The target was a DUF4351 domain-containing protein from Cyanophyceae.

Target sequence: MRFISPKTDFAFKKIFGSNRSQKILISFLNAIVYEGKNTIKSLEIIDPYNPGSTSTLKDTYLDVRAVLDNGSTVIIEMQVLNVEAFEKRVIYNIAKAYANQLDMGEKYTTLRPFIALTIADFFLFKNSAQMINRFRLKEEKQLFNYRDELTLIFLELPKFNKELSELETLSDKWIYFLKAAPSLDIIPESLAAVPEIGEALNIASRANLSNKELEELHKQEVFIGDRKGEINFAKVEQSLKLVSLLMRQKFGAVPPEVQAKIEQLSLEQLDRLVETILTFTTLDDLEQWLDN

Starting minibinder: GPRKVSEEEFEEMMKKLKELFEEFKKTGSEEAFEKLYEEFREFFKLLGQNPNMQEWLRKYKEEHPELESLFLFMPLMYWLLSIFEGNFSSQ

Predicted complex (target, then binder):
């Protein structure tokens, strides 16, 4: 049985933010936010996904929102596209969610502690090897009065490289689920040992989606694919301009057949070419590199 | 080098932050946020370069309790900008 990817906004909300998701979300948040400790015992999912309702998917919040038994508000976002302004978009989403909390009451003394979890399918903090980066805003007198009013957590999926046989913690297993669910033909024993992951995989089973849900999933997959193609095209154009500048500086006029070969390179090949082009002494060096 | 800020300029910046914050709260739009983001970036840069602004901010907060939501929001913005754009006080 084939599983959908949990990395689209629709699929993520269906799996982690539906009426069936309370235990799933508790297990996930304990793993990611609380480092595997059994801290959360209960929660209330806000505006849960309901496939049998008259609500439209276009008009619903696609983030997962919950109020925890400790009183905290949690907002969880799954981010797949690394666009030019991704830092501002992440900041915007967090700021908007927080500002909405400020407007929900007439008195700010009822402000709830706030946790924003951003799951990114791209690198965000390139100067850090840490897959999970946790940031806490604390009151000025932090030495003896500890209060987590604002907590930001960033999970960077590309920094997770464990294979199935290397999964040890609940966190490992949930992150593996996020990355590898669509590649599973059977449920591995190491994942099945976590009942909540088994239920998440059951919800993610393609056979359990309605035609309307399959249509929404397809639309998001097409949109994501198109946007990744646009981003890749823009990066290829930028790399080609850089390579062309460097070639003109080193070799002067470049034969049209060489230029055509360079224009057929992938982004990865162009990046490698940029790294090596300064070591070339003749145009023949470039031509040999292109033919291998 | 560091730009000196007068108390009059500080008050103009606070008025602008107030206006931009209210527009962002009203619309929730990316366009409104972009304007607010850029104004906060400049404000925090200058705040780090001008010790007097820190004292003026403290006094302004005491004098304007009606702006509580802005002052709850401001530390979040400072923190988000510092996480993603590095040190605001070094420039």
């Amino acid at each position: 049985m084939r599983f959908i990817s949990p990395k689209t906004d629709f699929a993520f909300k269906k799996i982690f933010g539906s009426n069936r998701s309370q235990k799933i979300l508790i297990s996930f948040l304990n793993a990611i936010v609380y480092e595997g400790k059994n801290t959360i015992k209960s929660l209330e999912i806000i505006d849960p996904y309901n496939p049998g309702s008259t609500s439209t998917l276009k008009d619903t919040y696609l983030d997962v929102r919950a109020v925890l038994d400790n009183g905290s508000t949690v907002i969880i976002e799954m981010q797949v596209l690394n666009v030019e302004a991704f830092e501002k978009r992440v900041i915007y989403n967090i700021a908007k969610a927080y500002a909405n909390q400020l407007d929900m009451g007439e008195k700010y003394t009822t402000l709830r502690p706030f946790i924003a979890l951003t799951i990114a399918d791209f690198f965000l903090f390139k100067n850090s090897a840490q897959m999970i980066n946790r940031f806490r805003l604390k009151e000025e007198k932090q030495l003896f009065n500890y209060r987590d009013e604002l907590t930001l957590i960033f999970l960077e999926l590309p920094k997770f490289n464990k294979e199935l046989s290397e999964l040890e913690t609940l966190s490992d297993k949930w992150i593996y689920f996020l990355k590898a669910a669509p590649s599973l033909d059977i449920i591995p024993e190491s994942l099945a040992a976590v009942p909540e992951i088994g239920e998440a995989l059951n919800i993610a089973s393609r056979a359990n989606l309605s035609n309307k849900e399959l249509e929404e999933l397809h639309k998001q997959e097409v949109f994501i694919g198109d946007r990744k193609g646009e981003i890749n095209f823009a990066k290829v154009e930028q790399s080609l301009k850089l390579v062309s500048l460097l070639m003109r500086q080193k070799f002067g006029a470049v034969p049209p057949e060489v230029q055509a070969k360079i224009e057929q390179l992938s982004l990865e090949q162009l990046d490698r070419l940029v790294e090596t082009i300064l070591t070339f002494t003749t145009l023949d060096d470039l031509e040999q590199w292109l033919d291998n | 080098g560091p730009r000196k800020v007068s108390e009059e300029e500080f008050e103009e910046m606070m008025k602008k932050l107030k206006e931009l914050f209210e527009e962002f709260k009203k619309t929730g739009s990316e366009e409104a946020f972009e304007k607010l983001y850029e104004e906060f970036r400049e404000f925090f840069k200058l705040l780090g370069q001008n010790p007097n602004m820190q004292e003026w901010l403290r006094k302004y907060k005491e004098e304007h309790p009606e702006l509580e939501s802005l002052f709850l929001f401001m530390p979040l913005m400072y923190w988000l900008l510092s996480i993603f754009e590095g040190n605001f006080s070094s420039q």

Every structure here was computed, and every verdict on binding is a prediction drawn from a modelled interface rather than a measurement.

## Variant 1: Ile83Val and Phe84Leu

The first substitutions, Ile83Val and Phe84Leu in the binder's fourth helix, were predicted to be neutral. Valine kept the target's Phe135 but lost Phe125, while leucine covered less of the surface around the target's Val90 and Ile91. The binder's Phe88 picked up nearby contacts, which may have compensated. The starting design stayed in place.

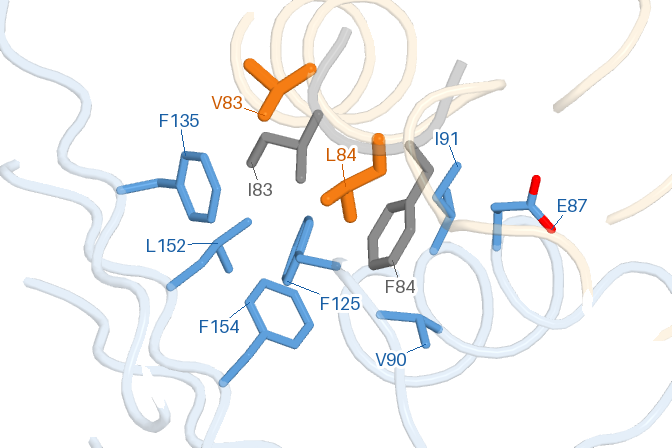
Ile83Val and Phe84Leu, with old side chains in gray, new ones in orange, and target residues including Ile91, Phe125 and Phe135 in blue. The close-ups each come from a single predicted structure, whose polar contacts are dashed; only those that persist from model to model count as bonds in the text.

## Variant 2: Phe73Leu and Leu80Phe

In the same helix, Phe73Leu with Leu80Phe gave a poorer predicted binder. Phe73 had covered the target's Ala95 and Ala99, whereas leucine reached only Ala95. The new ring at 80 traded the target's Ile94 for Glu87 and Val90, perhaps crowding the binder's Phe84, which lost contact with target Ile91. Neither substitution was kept.

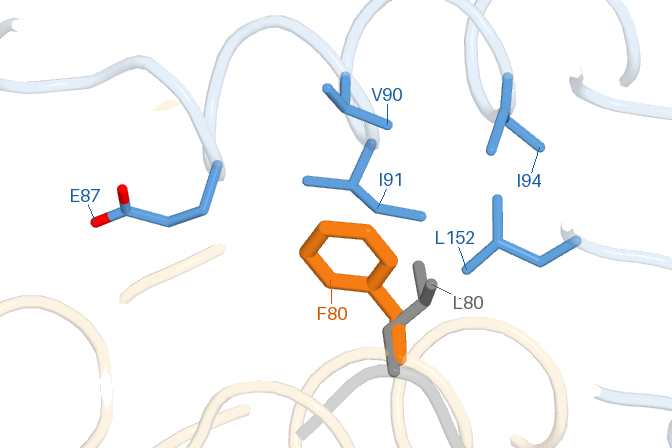
Leu80Phe among the target's Val90, Ile91, Ile94 and Leu152.

## Variant 3: Ser69Lys and Pro75Ala

Ser69Lys and Pro75Ala, also in helix four, were predicted to be beneficial. Serine had only grazed the target's Leu102; the longer lysine lay against it and hydrogen-bonded to its backbone. Proline had brushed the target's Leu137, while alanine nestled against Phe144 and Tyr146, making a backbone hydrogen bond to the latter. Removing proline frees a backbone amide and may also have steadied the helix. Either substitution could have mattered, and both entered the best design so far.

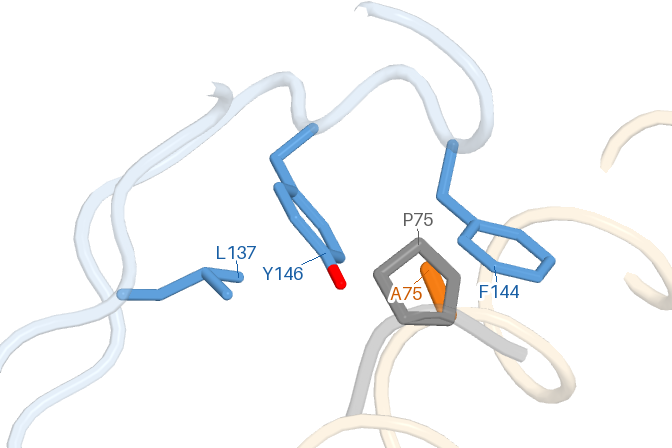
Pro75Ala beside the target's Leu137, Phe144 and Tyr146.

## Variant 4: Tyr37Met and Gln91Arg

Tyr37Met in the binder's second helix and Gln91Arg at its tail left predicted binding about level with the best design so far. Tyrosine had rested on the target's Lys88, which methionine merely skimmed, and arginine scarcely reached the target's Glu87. The binder's Glu38 lost its salt bridge to Lys88, possibly offset by new contacts elsewhere. The pair was set aside.

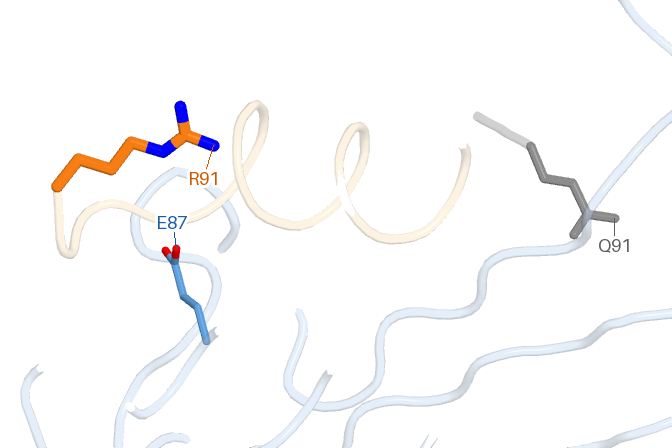
Gln91Arg near the target's Glu87, with the old binder laid onto the new pose.

## Variant 5: Phe24Gln and Phe73His

Combining Phe24Gln in helix one with Phe73His produced a far poorer predicted binder. Phe24 had spanned the target's Tyr92, Ala95 and Lys96. Glutamine retained only Tyr92, albeit with a hydrogen bond, and histidine kept the target's Ala99 but lost Ala95. The pose shifted too. Polar groups probably made poor replacements for the rings covering this alanine patch, and both were dropped.

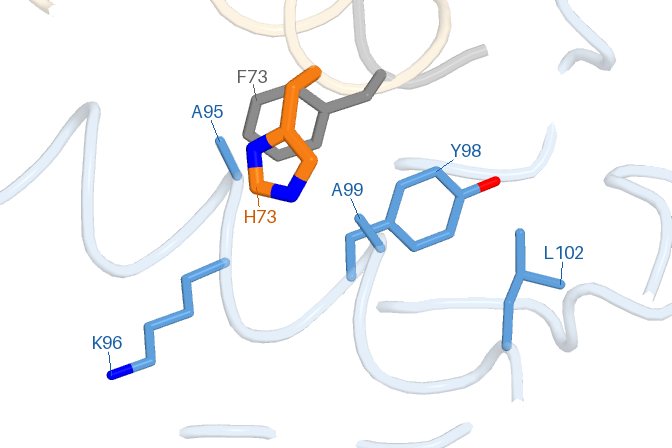
Phe73His facing the target's Ala95, Tyr98 and Ala99.

## Variant 6: Glu34Asp and Leu57Ile

Glu34Asp in helix two and Leu57Ile in helix three were predicted to be neutral, and were not retained. The shorter aspartate no longer leaned on the target's Lys88 but preserved the salt bridge. Isoleucine held the target's Leu143 while losing Phe144. Both positions apparently tolerated a new shape with similar chemistry.

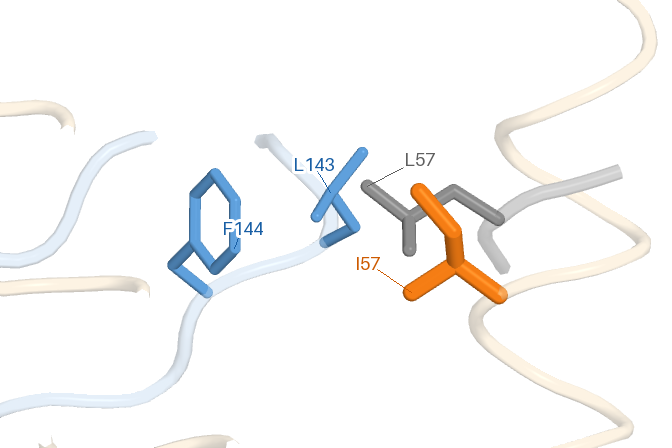
Leu57Ile next to the target's Leu143 and Phe144.

## Variant 7: Leu72Met and Phe73Tyr

The neighboring substitutions Leu72Met and Phe73Tyr were predicted to be strongly deleterious. Methionine exchanged the target's Arg147 for Leu102, Tyr108 and Leu111, and tyrosine still covered the target's Ala95 and Ala99. These contacts did not explain the decline. One possibility is that the added hydroxyl was costly to bury against a nonpolar surface. The pair was discarded.

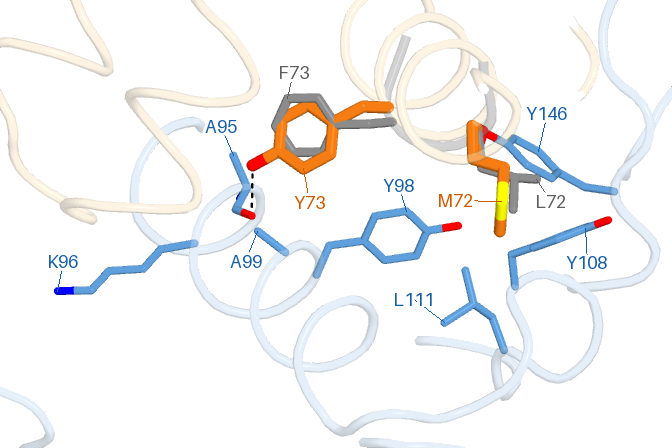
Leu72Met and Phe73Tyr with the target's Ala95, Ala99, Tyr108 and Leu111.

## Variant 8: Phe24Glu and Ser89His

With Phe24Glu and Ser89His, the design became a much poorer predicted binder and went no further. Glutamate hydrogen-bonded to the target's Tyr92 and formed a salt bridge with Lys96, but gave up Ala95, and the pose shifted. Binder position 89, in the tail, made no consistent contact before or after. That pointed to the missing ring, for which new polar bonds seemingly could not compensate.

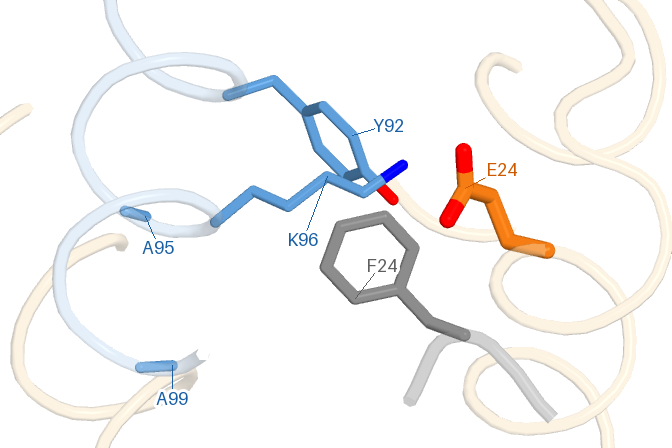
Phe24Glu against the target's Tyr92, Ala95 and Lys96.

## Variant 9: Glu34Gln and Leu57Val

Glu34Gln and Leu57Val yielded a comparable predicted binder, so the best design so far stood. Glutamine replaced the salt bridge to the target's Lys88 with a hydrogen bond, and valine kept the target's Leu143 without Phe144. The charge at binder position 34 therefore appeared dispensable.

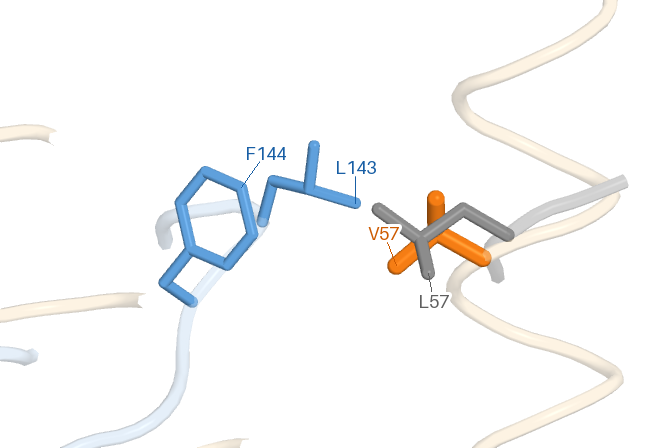
Leu57Val alongside the target's Leu143 and Phe144.

## Variant 10: Lys61Gln and Leu72Ala

Lys61Gln in helix three and Leu72Ala in helix four made a better predicted binder. Lysine had hydrogen-bonded to the backbone of the target's Leu143. Glutamine, whose amide can both donate and accept, kept that bond, added one to the Asn145 backbone and lay against Phe144. Alanine sat against the target's Tyr98 and Tyr146 instead of Arg147, its small size perhaps allowing a closer fit. Their contributions were not separated, and both were carried forward.

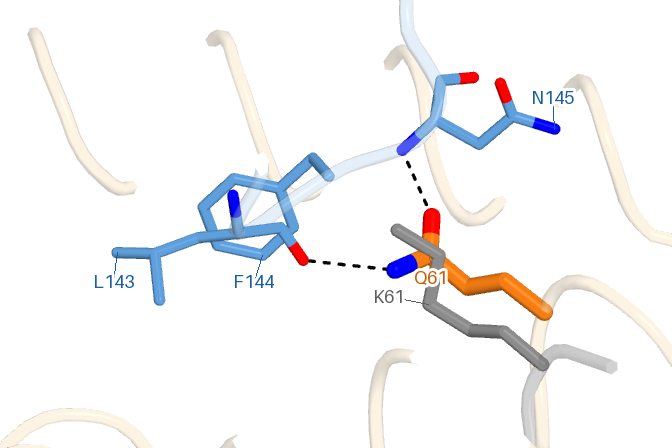
Lys61Gln with the target's Leu143, Phe144 and Asn145.

## Variant 11: Ala72Tyr and Phe84Asn

Against that updated design, Ala72Tyr with Phe84Asn was predicted to be highly deleterious. Tyrosine added the target's Leu102 and Leu111, but asparagine lost the target's Val90, Leu124, Phe125 and Phe154. A small polar group likely suited that hydrophobic cluster badly, although bulk at 72 may also have hurt. Neither was adopted.

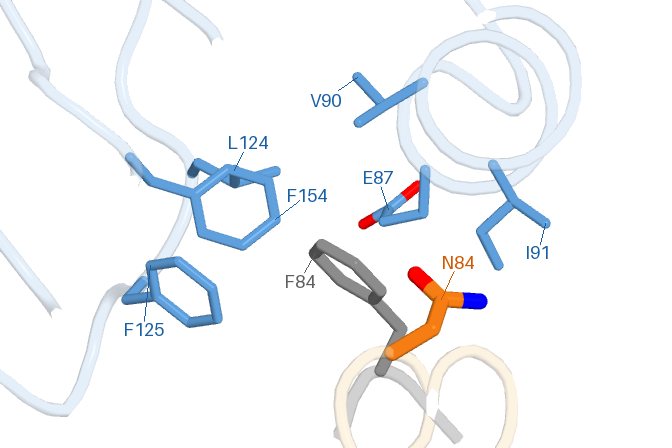
Phe84Asn amid the target's Val90, Ile91, Phe125 and Phe154.

## Variant 12: Phe73Val and Phe84Trp

Phe73Val plus Phe84Trp gave a far poorer predicted binder and was abandoned. Valine still touched the target's Ala95. Tryptophan gained the target's Phe86 and a hydrogen bond to Glu87, but lost Ile91, Leu124 and Phe125. The larger ring may not have fitted where phenylalanine had, though the accompanying substitution could share the blame.

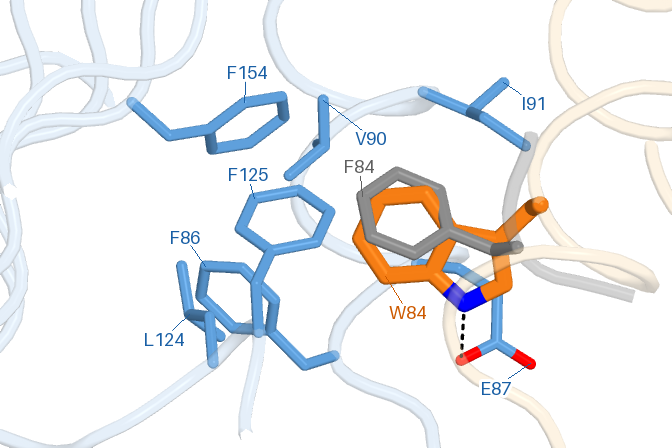
Phe84Trp near the target's Phe86, Glu87, Ile91 and Phe125.

## Variant 13: Phe33Ala and Leu76Met

Phe33Ala in helix two and Leu76Met in helix four were predicted to be severely deleterious. Methionine extended leucine's contacts with the target's Ile94 and Tyr98 to Ala95, Phe114 and Leu150. Alanine, however, kept only Tyr92 from the target's Ile91, Tyr92 and Ala95 surface, and the binder's Phe24 lost contacts too. Phe33 may have supported its aromatic neighbor as well as covering the target. Both substitutions were left behind.

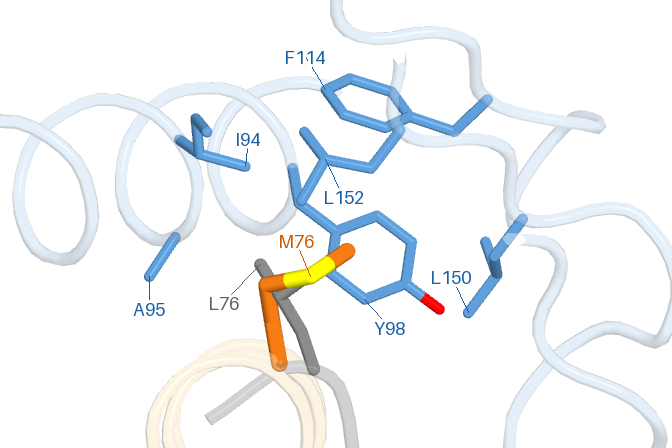
Leu76Met among the target's Ile94, Tyr98, Phe114 and Leu150.

## Variant 14: Lys25Val and Phe73Tyr

Pairing Lys25Val in helix one with Phe73Tyr resulted in a much poorer predicted binder, which was rejected. Valine could not maintain lysine's salt bridge to the target's Asp103. Tyrosine reached beyond the target's Ala95 to Tyr98 and Ala99, while the binder's Leu76 lost target Ile94. The missing charge may have mattered, but Phe73Tyr had now appeared in two large predicted declines.

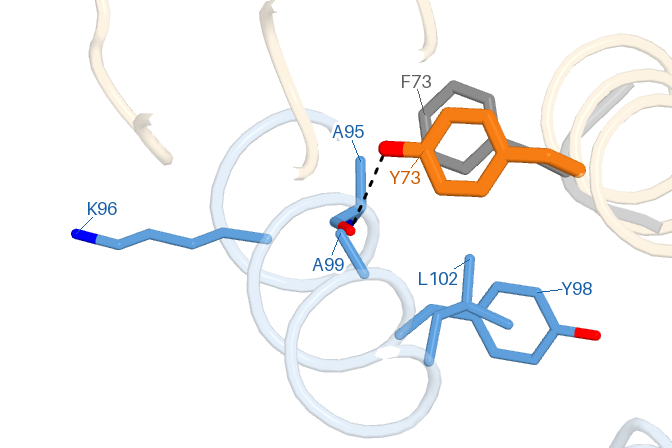
Phe73Tyr over the target's Ala95, Tyr98 and Ala99.

## Variant 15: Glu30Leu and Leu80Pro

Glu30Leu in helix two, together with Leu80Pro, was predicted to be strongly deleterious. Leucine at 30 stayed against the target's Tyr92 but forfeited the salt bridge to Arg89. Proline exchanged the target's Ile94 for Leu150, and salt bridges elsewhere disappeared. Proline plausibly distorted the binder's fourth helix, though its effect was not isolated. The best design so far was unchanged.

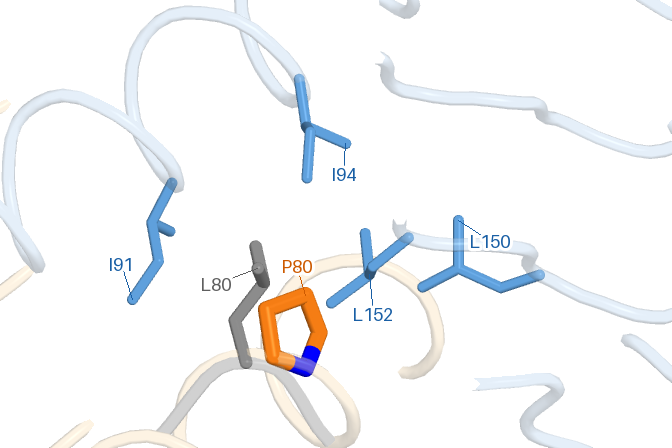
Leu80Pro beside the target's Ile91, Ile94, Leu150 and Leu152.

## Variant 16: Phe71Tyr and Trp79Leu

Phe71Tyr and Trp79Leu, both in helix four, were predicted to be beneficial. Either ring at 71 only grazed the target's Phe144. Tryptophan had contacted the target's Leu137 and Leu150; leucine kept these and added Phe135, Arg136 and Leu152. The smaller side chain may have seated the helix more snugly on the target's strands, making it the likelier contributor. Both substitutions were kept.

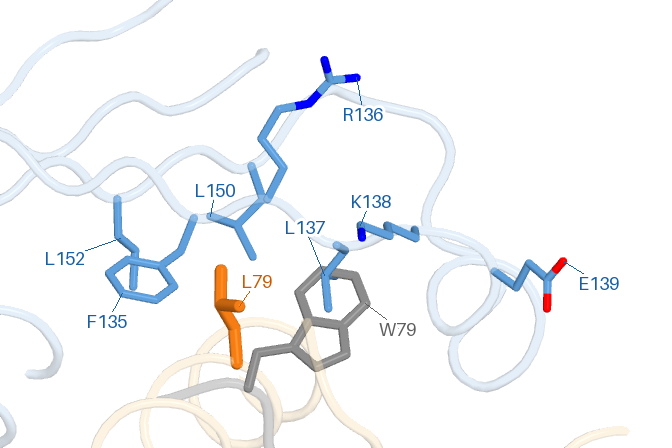
Trp79Leu against the target's Phe135, Leu137, Leu150 and Leu152.

## Variant 17: Ser29Leu and Leu80Arg

Ser29Leu, in a binder loop, and Leu80Arg made a far poorer predicted binder and were not kept. Serine had brushed the target's Tyr92, and Leu80 had nestled among the target's Ile91, Ile94 and Leu152. The variant could not be placed reliably on the target, so its contacts were unknown. Introducing a charge into that hydrophobic site was a plausible cause.

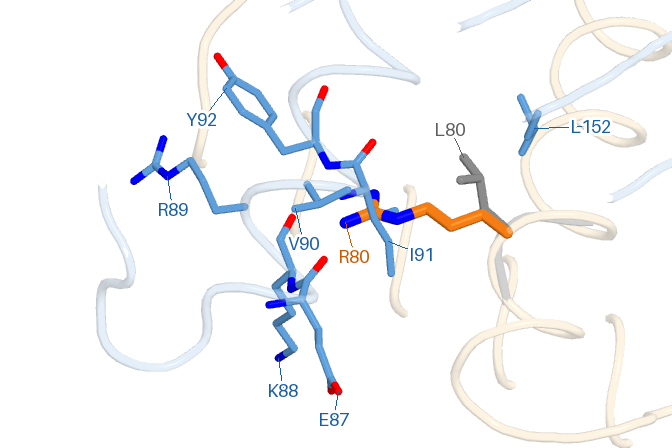
Leu80Arg near the target's Val90, Ile91 and Leu152, with the variant laid onto the earlier design's pose.

## The resulting design

The overall best was variant 16, a far better predicted binder than the start, with a confidently modelled interface. It carried Lys61Gln, Ser69Lys, Phe71Tyr, Leu72Ala, Pro75Ala and Trp79Leu.

Final sequence: GPRKVSEEEFEEMMKKLKELFEEFKKTGSEEAFEKLYEEFREFFKLLGQNPNMQEWLRKYQEEHPELEKLYAFMALMYLLLSIFEGNFSSQ

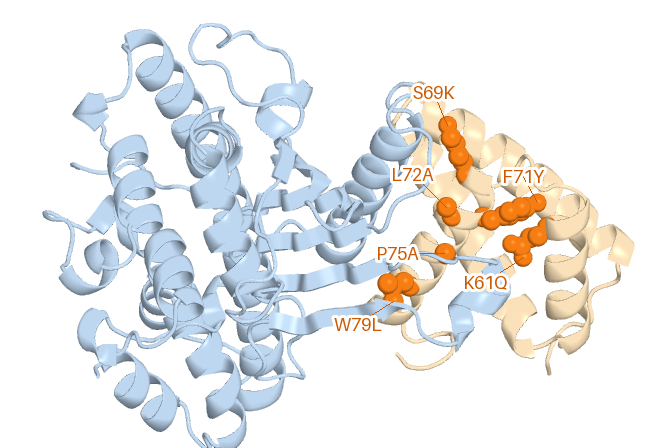
The whole final complex, with the target pale blue, the binder pale orange and side chains that differ from the start as orange spheres.

So what did this target want? The predictions favored a hydrophobic core, with the binder's Phe24, Phe33 and Phe73 covering the target helix around Ala95. Along the binder's fourth helix, Leu76, Leu79, Leu80, Ile83 and Phe84 met the nonpolar surface running from that target helix onto its strands. Alanines at binder positions 72 and 75 suited the aromatic surroundings of the target's Tyr146.

Around this core, the favored design used Gln61 and Lys69 to hydrogen-bond to the target's backbone, and retained Lys25 and Glu30 opposite the target's Asp103 and Arg89. Binder positions 34, 37 and 57 appeared more forgiving, as did modest hydrophobic trimming at 83 and 84.

Since substitutions came in pairs, the individual lessons remain inferences. The predictions argued against removing the rings at 24 and 33, replacing Phe73 even with tyrosine, putting a ring, proline or charge at 80, or placing asparagine or tryptophan at 84. They favored nonpolar side chains sized to fit the core, with polar groups finding partners around its edge.